# A nanobody against a bacterial TusA family sulfurtransferase

A proline sits in a loop at the edge of an otherwise helical site on the target, a bacterial TusA family sulfurtransferase. The binder was a 120-residue nanobody, numbered sequentially rather than by an antibody scheme. Nothing was tested at the bench, and all structures and effects on binding are a model's predictions.

Target: MDETPKQLDCRGMRCPRPIIELAKAARKEAPGTVLEVLADDLAFESDVQAWCETTRATLLELKPLDGGGWRARIRLAG

Starting nanobody: QVQLQESGGGLVQAGGSLRLSCAASGSSSSLHDVGWYRQAPGKQRELVAHSYDDGPPEYADSVKGRFTISRDNAKNTVYLQMNSLKPEDTAVYYCNAWILLRYLLVDEYWGQGTQVTVSS

On the target, Pro16 led into a helix bearing hydrophobic Ile19, Ile20 and Ala23 among charged Arg17, Glu21, Lys24 and Arg27. Another helical stretch supplied Asp47, Ala50, Trp51 and Thr54. At the start, the binder's CDR1 lay by Pro16, Ile20 and Lys24, its CDR2 met Arg17, and its CDR3 spanned both helices. Every change was made to the binder, and each variant was compared with its parent, the best design up to that point.

## CDR3 and the two helices

L100T+L105T scored below the parent. In CDR3, Leu100 had rested on the target's Pro16 and Leu105 on its Thr54, but with two smaller, more polar threonines the model could not place the binder reliably. Lost hydrophobic cover was a plausible cause, though the two changes could not be separated.

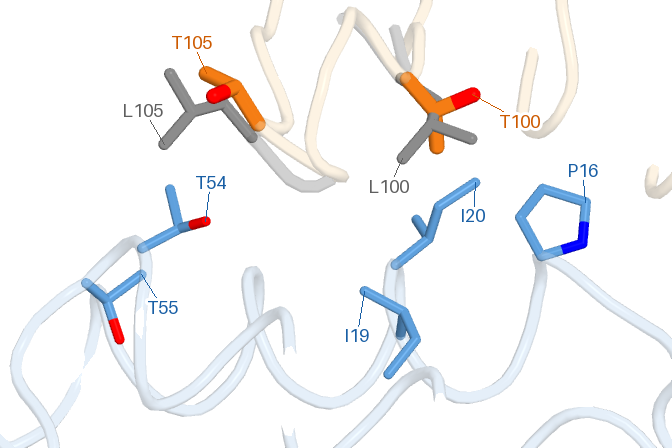
L100T+L105T with the target's Pro16, Ile19, Ile20, Thr54 and Thr55, showing old side chains in gray, new ones in orange and target residues in blue. Throughout, dashed lines are the polar contacts of just the one model drawn; a bond that most other predictions lack is treated as absent in the text.

Y103R+L104M scored above the parent and replaced it. Binder position 103 kept its backbone hydrogen bond to the target's Thr54. Leu104 had touched the target's Asp47 and Ala50, whereas Met104 also reached Ile19 and Trp51. The flexible, unbranched methionine seemed suited to this recess between the helices, although the gain belonged to the pair.

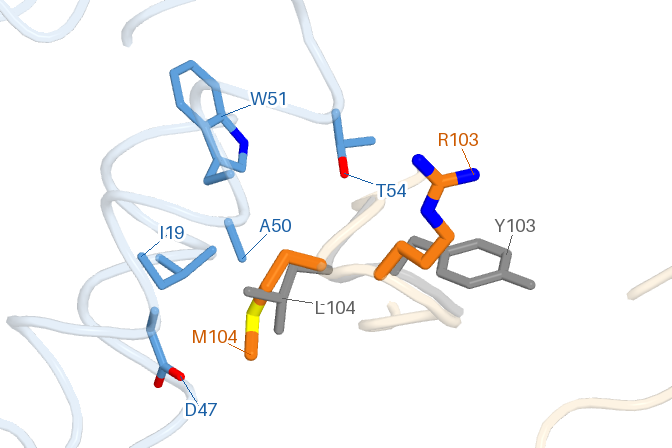
Y103R+L104M with the target's Ile19, Asp47, Ala50, Trp51 and Thr54.

For R103E+V106L, the predicted effect was strongly negative. The contacts did not explain it: Glu103 retained the backbone bond to the target's Thr54, and Leu106 covered the target's Ile20 and Ala23 as valine had. The charge reversal or the different shape of leucine could have been responsible.

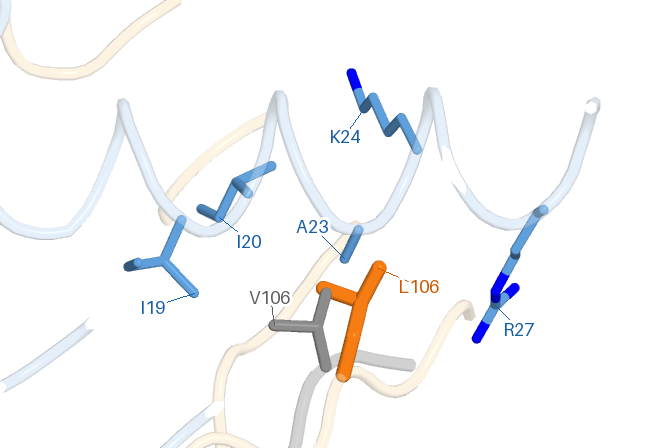
V106L with the target's Ile19, Ile20, Ala23, Lys24 and Arg27.

D53P+L105Y+V106Y was predicted to be damaging. In CDR2, Pro53 gave up the aspartate's faint contact with the target's Pro16. Tyr105 extended from the target's Thr54 to Thr55, while Tyr106 kept Ile20, left Ala23 and reached Pro16 and Ile19. The binder's Trp98 picked up Ala23, but its Leu100 lost Pro16, suggesting that the larger rings rearranged an existing fit.

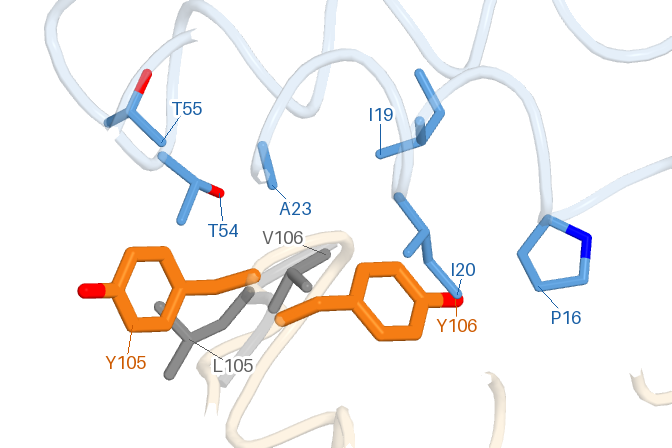
L105Y+V106Y with the target's Pro16, Ile19, Ile20, Ala23, Thr54 and Thr55.

D54G+L105M+V106I scored level with the parent, which was retained. The binder's Asp54 had hydrogen-bonded to the backbone of the target's Arg14 and engaged Arg17 through packing, a backbone hydrogen bond and a salt bridge. Glycine lost all of this. Met105 stayed on the target's Thr54, Ile106 added Ile19 to Ile20 and Ala23, and the binder's Trp98 gained Ala23. Extra hydrophobic contact may have offset the polar losses.

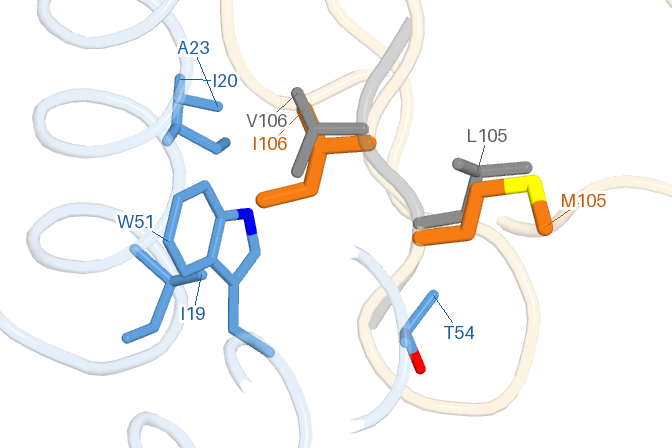
L105M+V106I with the target's Ile19, Ile20, Ala23, Trp51 and Thr54.

L105K was predicted to be advantageous and was carried forward. Lysine lay against the target's Thr54 just as leucine had, so no new contact accounted for the gain. Its long carbon chain could plausibly preserve the packing while its charged tip faced water.

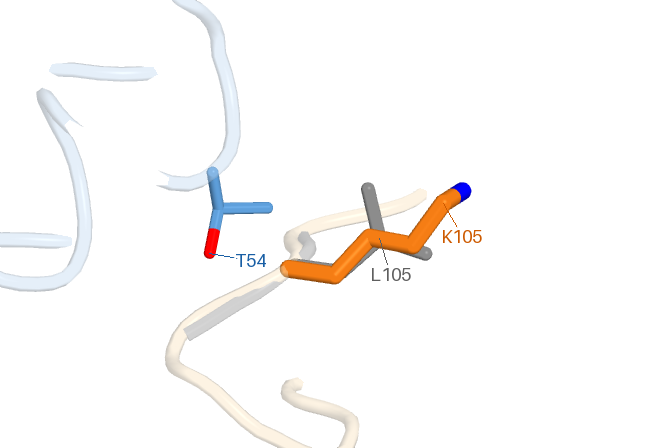
L105K with the target's Thr54.

## CDR1, CDR2 and the region around the target's Pro16

S30Y+D53E was predicted to be tolerated, with no gain, and was not kept. Neither serine nor tyrosine at CDR1 position 30 held a lasting contact, and Glu53 only grazed the target's Pro16, like the aspartate before it. The binder's Asp33 stopped packing against the target's Lys24, at no evident cost.

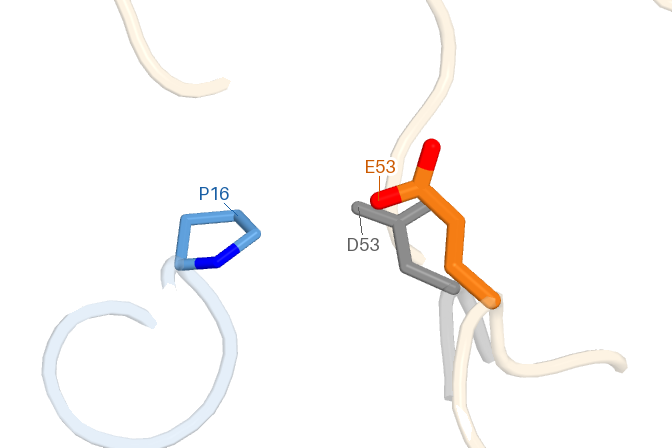
D53E with the target's Pro16.

D53E+L100F scored far below the parent. Glu53 slipped away from the target's Pro16, while Phe100 touched both Pro16 and Ile19. Elsewhere, the binder's Asp54 lost its backbone bond to the target's Arg17, and Lys105 came off the target's Thr54. Since D53E had been tolerated in the previous pairing, suspicion fell on the phenyl ring, which may have been too bulky to sit there without shifting its neighbours.

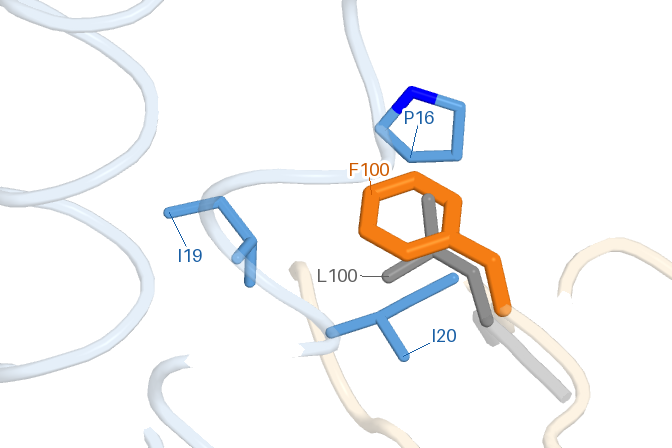
L100F with the target's Pro16, Ile19 and Ile20.

The predicted effect of D33F+L100S+R103Q was strongly negative. In CDR1, Asp33 had touched the target's Ile20 and formed a salt bridge with Lys24, while lying near the like-charged Glu21. Phenylalanine kept only the Ile20 contact. Ser100 still met the target's Pro16, and Gln103 still bonded to Thr54 through its backbone. The binder's Asp54 gained packing against the target's Arg14 but lost its backbone bond to Arg17. The missing salt bridge, the smaller residue at 100 and the lost charge at 103 were all possible causes.

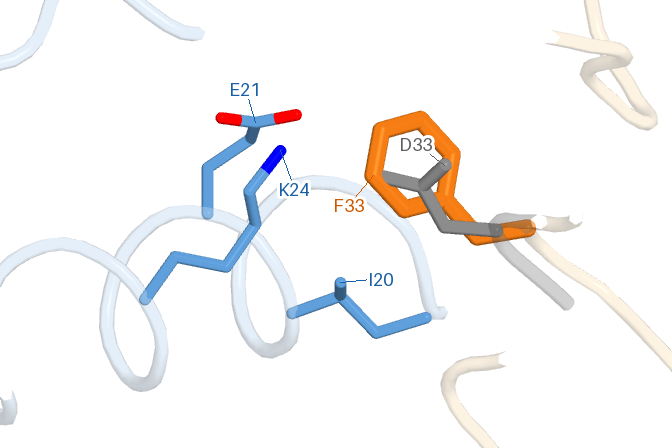
D33F with the target's Ile20, Glu21 and Lys24.

H32V scored about the same as the parent and was set aside. In this parent, His32 of CDR1 touched only the target's Pro16, and valine added Ile20, a natural partner for a small hydrophobic side chain. Against that, the binder's Asp33 lost its packing with the target's Lys24, and Asp54 lost its backbone bond to Arg17. These shifts may have cancelled out.

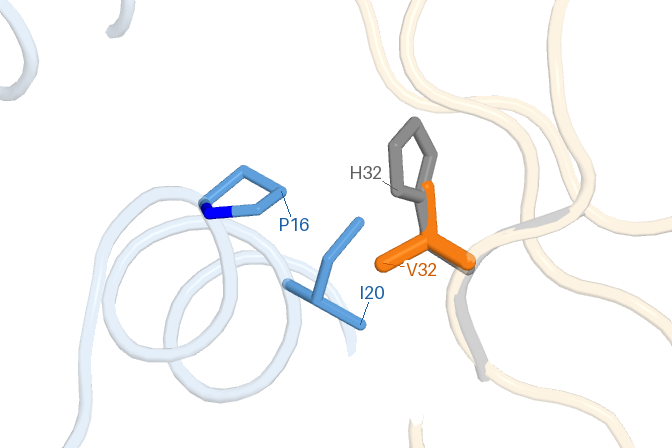
H32V with the target's Pro16 and Ile20.

S30Y+H32V+Y52P scored above the parent and took its place. Tyr30 now brushed the target's Pro16, and Val32 sat on Ile20 instead of Pro16. In CDR2, Tyr52 had lain against the target's Arg17, which proline scarcely reached. The binder's Asp33 and Asp53 both gained salt bridges to Arg17, and Asp107 regained one it had made with Arg27 at the start. Asp33 lost packing with Lys24, and Asp54 lost its hydrogen bonds involving the target's Arg14 and Arg17.

Removing the tyrosine ring may have let the binder's carboxylates gather around Arg17. The earlier neutral results with S30Y and H32V pointed to Y52P or to the combination, but the proline was never tried alone.

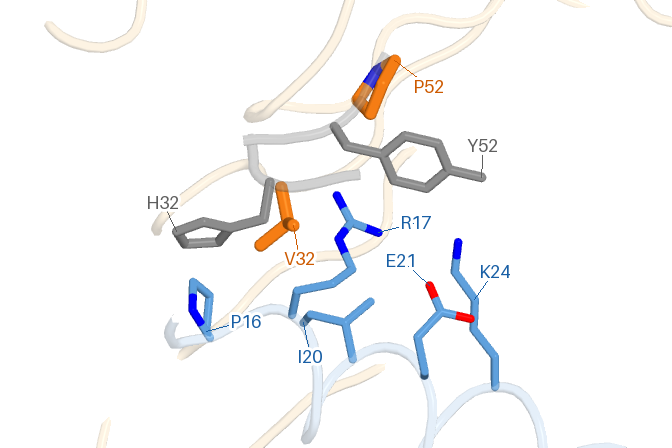
H32V+Y52P with the target's Pro16, Arg17, Ile20, Glu21 and Lys24.

## The rim and centre of the interface

R103Y, a return to the starting residue, scored below the parent. Both residues made the same backbone hydrogen bond to the target's Thr54, so direct contacts gave no reason for the drop. Arginine was favored here in its own right, perhaps through longer-range attraction to acidic target residues such as Asp47. That would also fit the poor results of the variants carrying glutamate or glutamine at 103.

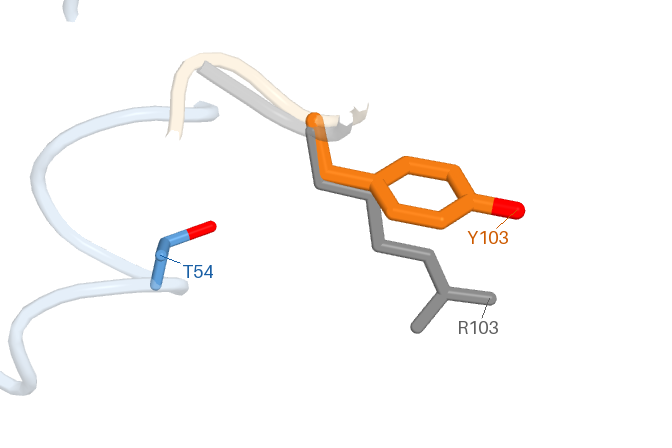
R103Y with the target's Thr54.

E58K+I99V+D107S was predicted to be tolerated, leaving the parent in place. Binder positions 58 in CDR2 and 99 in CDR3 had no persistent target contact before or after. Ser107 gave up the aspartate's salt bridge to the target's Arg27. That bridge appeared dispensable here, possibly because the binder's Glu108 also paired with Arg27 in the parent.

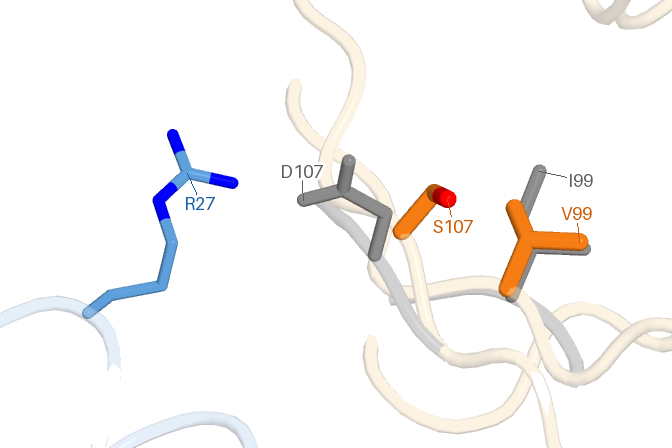
I99V+D107S with the target's Arg27.

W98D+M104K+E108W was predicted to be severely damaging, and no dependable binding pose emerged. In the parent's CDR3, Trp98 had covered the target's Ala23 and Lys24, Met104 had filled the recess by Ile19, Asp47, Ala50 and Trp51, and Glu108 had paired with Arg27. Two hydrophobic contacts were handed to charged residues and a salt-bridge partner was removed. Burying charge was probably costly, but no single change could be blamed.

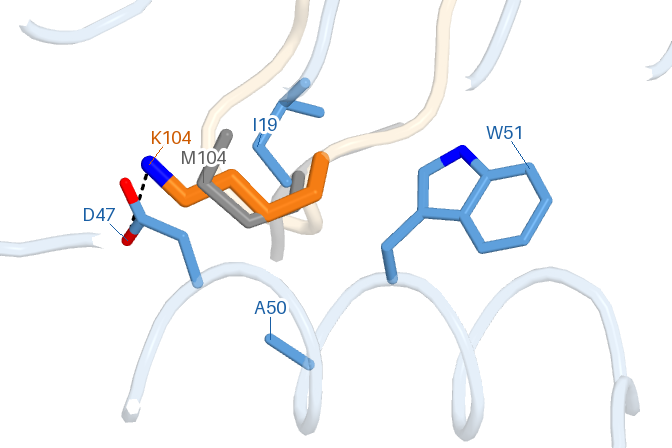
M104K with the target's Ile19, Asp47, Ala50 and Trp51.

Y30F+V32A+D33N scored far below the parent. Phe30 made fuller contact than tyrosine, meeting the target's Pro16 and Ile20, and Ala32 stayed on Ile20. Asn33, however, lost the salt bridges to the target's Arg17 and Lys24 and only grazed the latter. The binder's Asp53 also lost Arg17 and ended up near the like-charged Glu21. Asparagine is close to aspartate in size, so the missing charge was a likely contributor, as it may have been in the D33F variant.

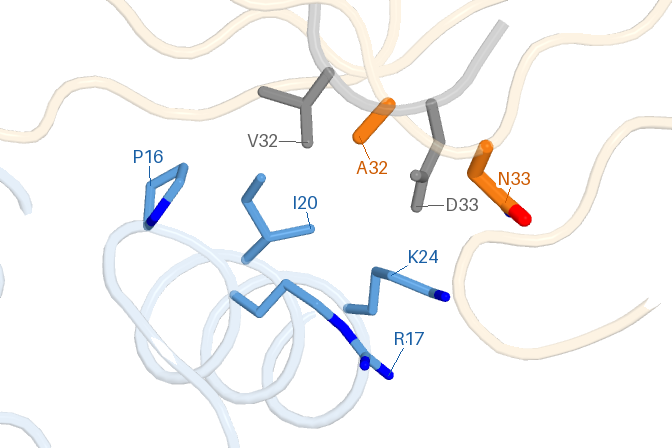
V32A+D33N with the target's Pro16, Arg17, Ile20 and Lys24.

For E58K alone, the predicted effect was neutral, and the change was not adopted. Neither residue at this CDR2 position held a contact with the target, which probably explained why a full charge reversal mattered so little.

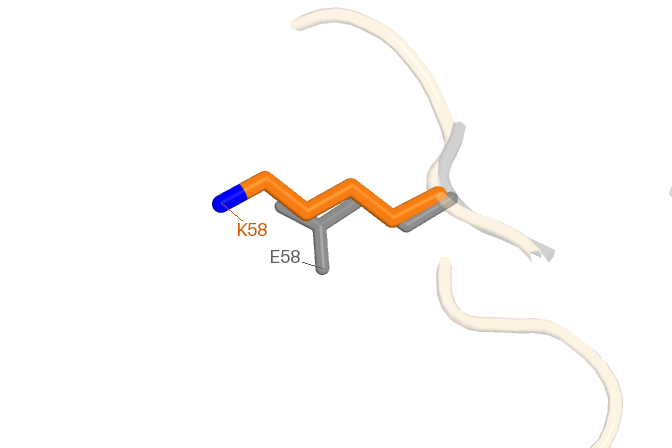
E58K, with no target residue close enough to be drawn.

L100R was predicted to be highly damaging. Leucine had sat against the target's Pro16, whereas arginine made only glancing contact. A proline ring offers a small nonpolar surface and nothing to balance a charge. Together with the variants carrying threonine, serine or phenylalanine here, this suggested a need for a medium-sized aliphatic side chain.

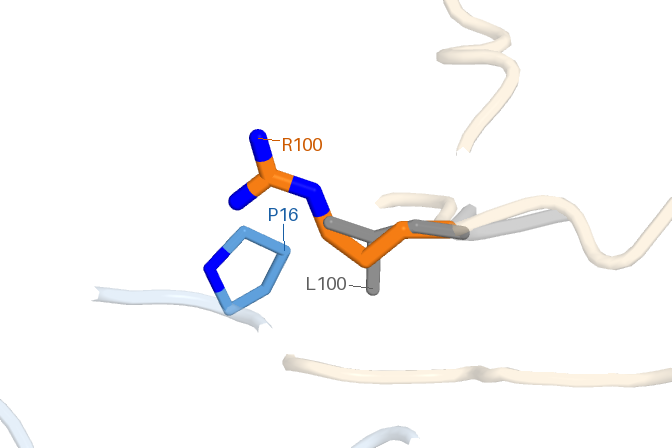
L100R with the target's Pro16.

## What the target wants from a binder

The best design carried S30Y+H32V+Y52P+Y103R+L104M+L105K. It scored far above the starting nanobody, and its predicted interface was of moderate confidence.

Best design: QVQLQESGGGLVQAGGSLRLSCAASGSSSYLVDVGWYRQAPGKQRELVAHSPDDGPPEYADSVKGRFTISRDNAKNTVYLQMNSLKPEDTAVYYCNAWILLRRMKVDEYWGQGTQVTVSS

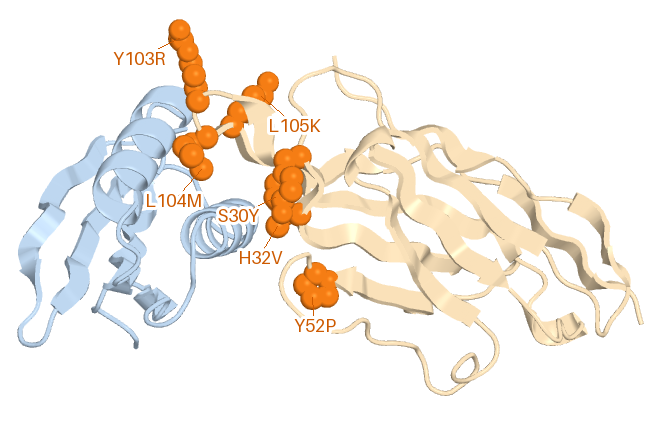
The whole final complex, with the target in pale blue, the binder in pale orange and side chains that differ from the start as orange spheres.

The predictions favored a hydrophobic centre of well-fitted side chains. The binder's Leu100 covered the target's Pro16, Met104 reached between Ile19 and Trp51, Val32 and Val106 met Ile20, and Trp98 lay over Ala23 and Lys24. Of these, only the need for leucine at 100 was supported by a single change.

Around that centre, the predictions favored acidic residues facing the target's basic helix: Asp33, Asp53 and Asp54 around Arg17, with Asp33 also reaching Lys24, and Asp107 and Glu108 at Arg27. Asp33 looked the most important, while Asp54 and Asp107 were each lost in a variant that held level. Beside the target's Thr54, long basic side chains were preferred at binder positions 103 and 105. Position 58 appeared indifferent to charge.

The model's results argued against arginine at binder position 100 and, less directly, against small polar or aromatic residues there. Variants that removed the charge at 33, replaced Arg103, put leucine or tyrosine at 106, or introduced charge at 98 and 104 also fared poorly, though mostly alongside other changes. Extra contacts from larger rings were no guarantee of better predicted binding, and often came with the loss of contacts nearby.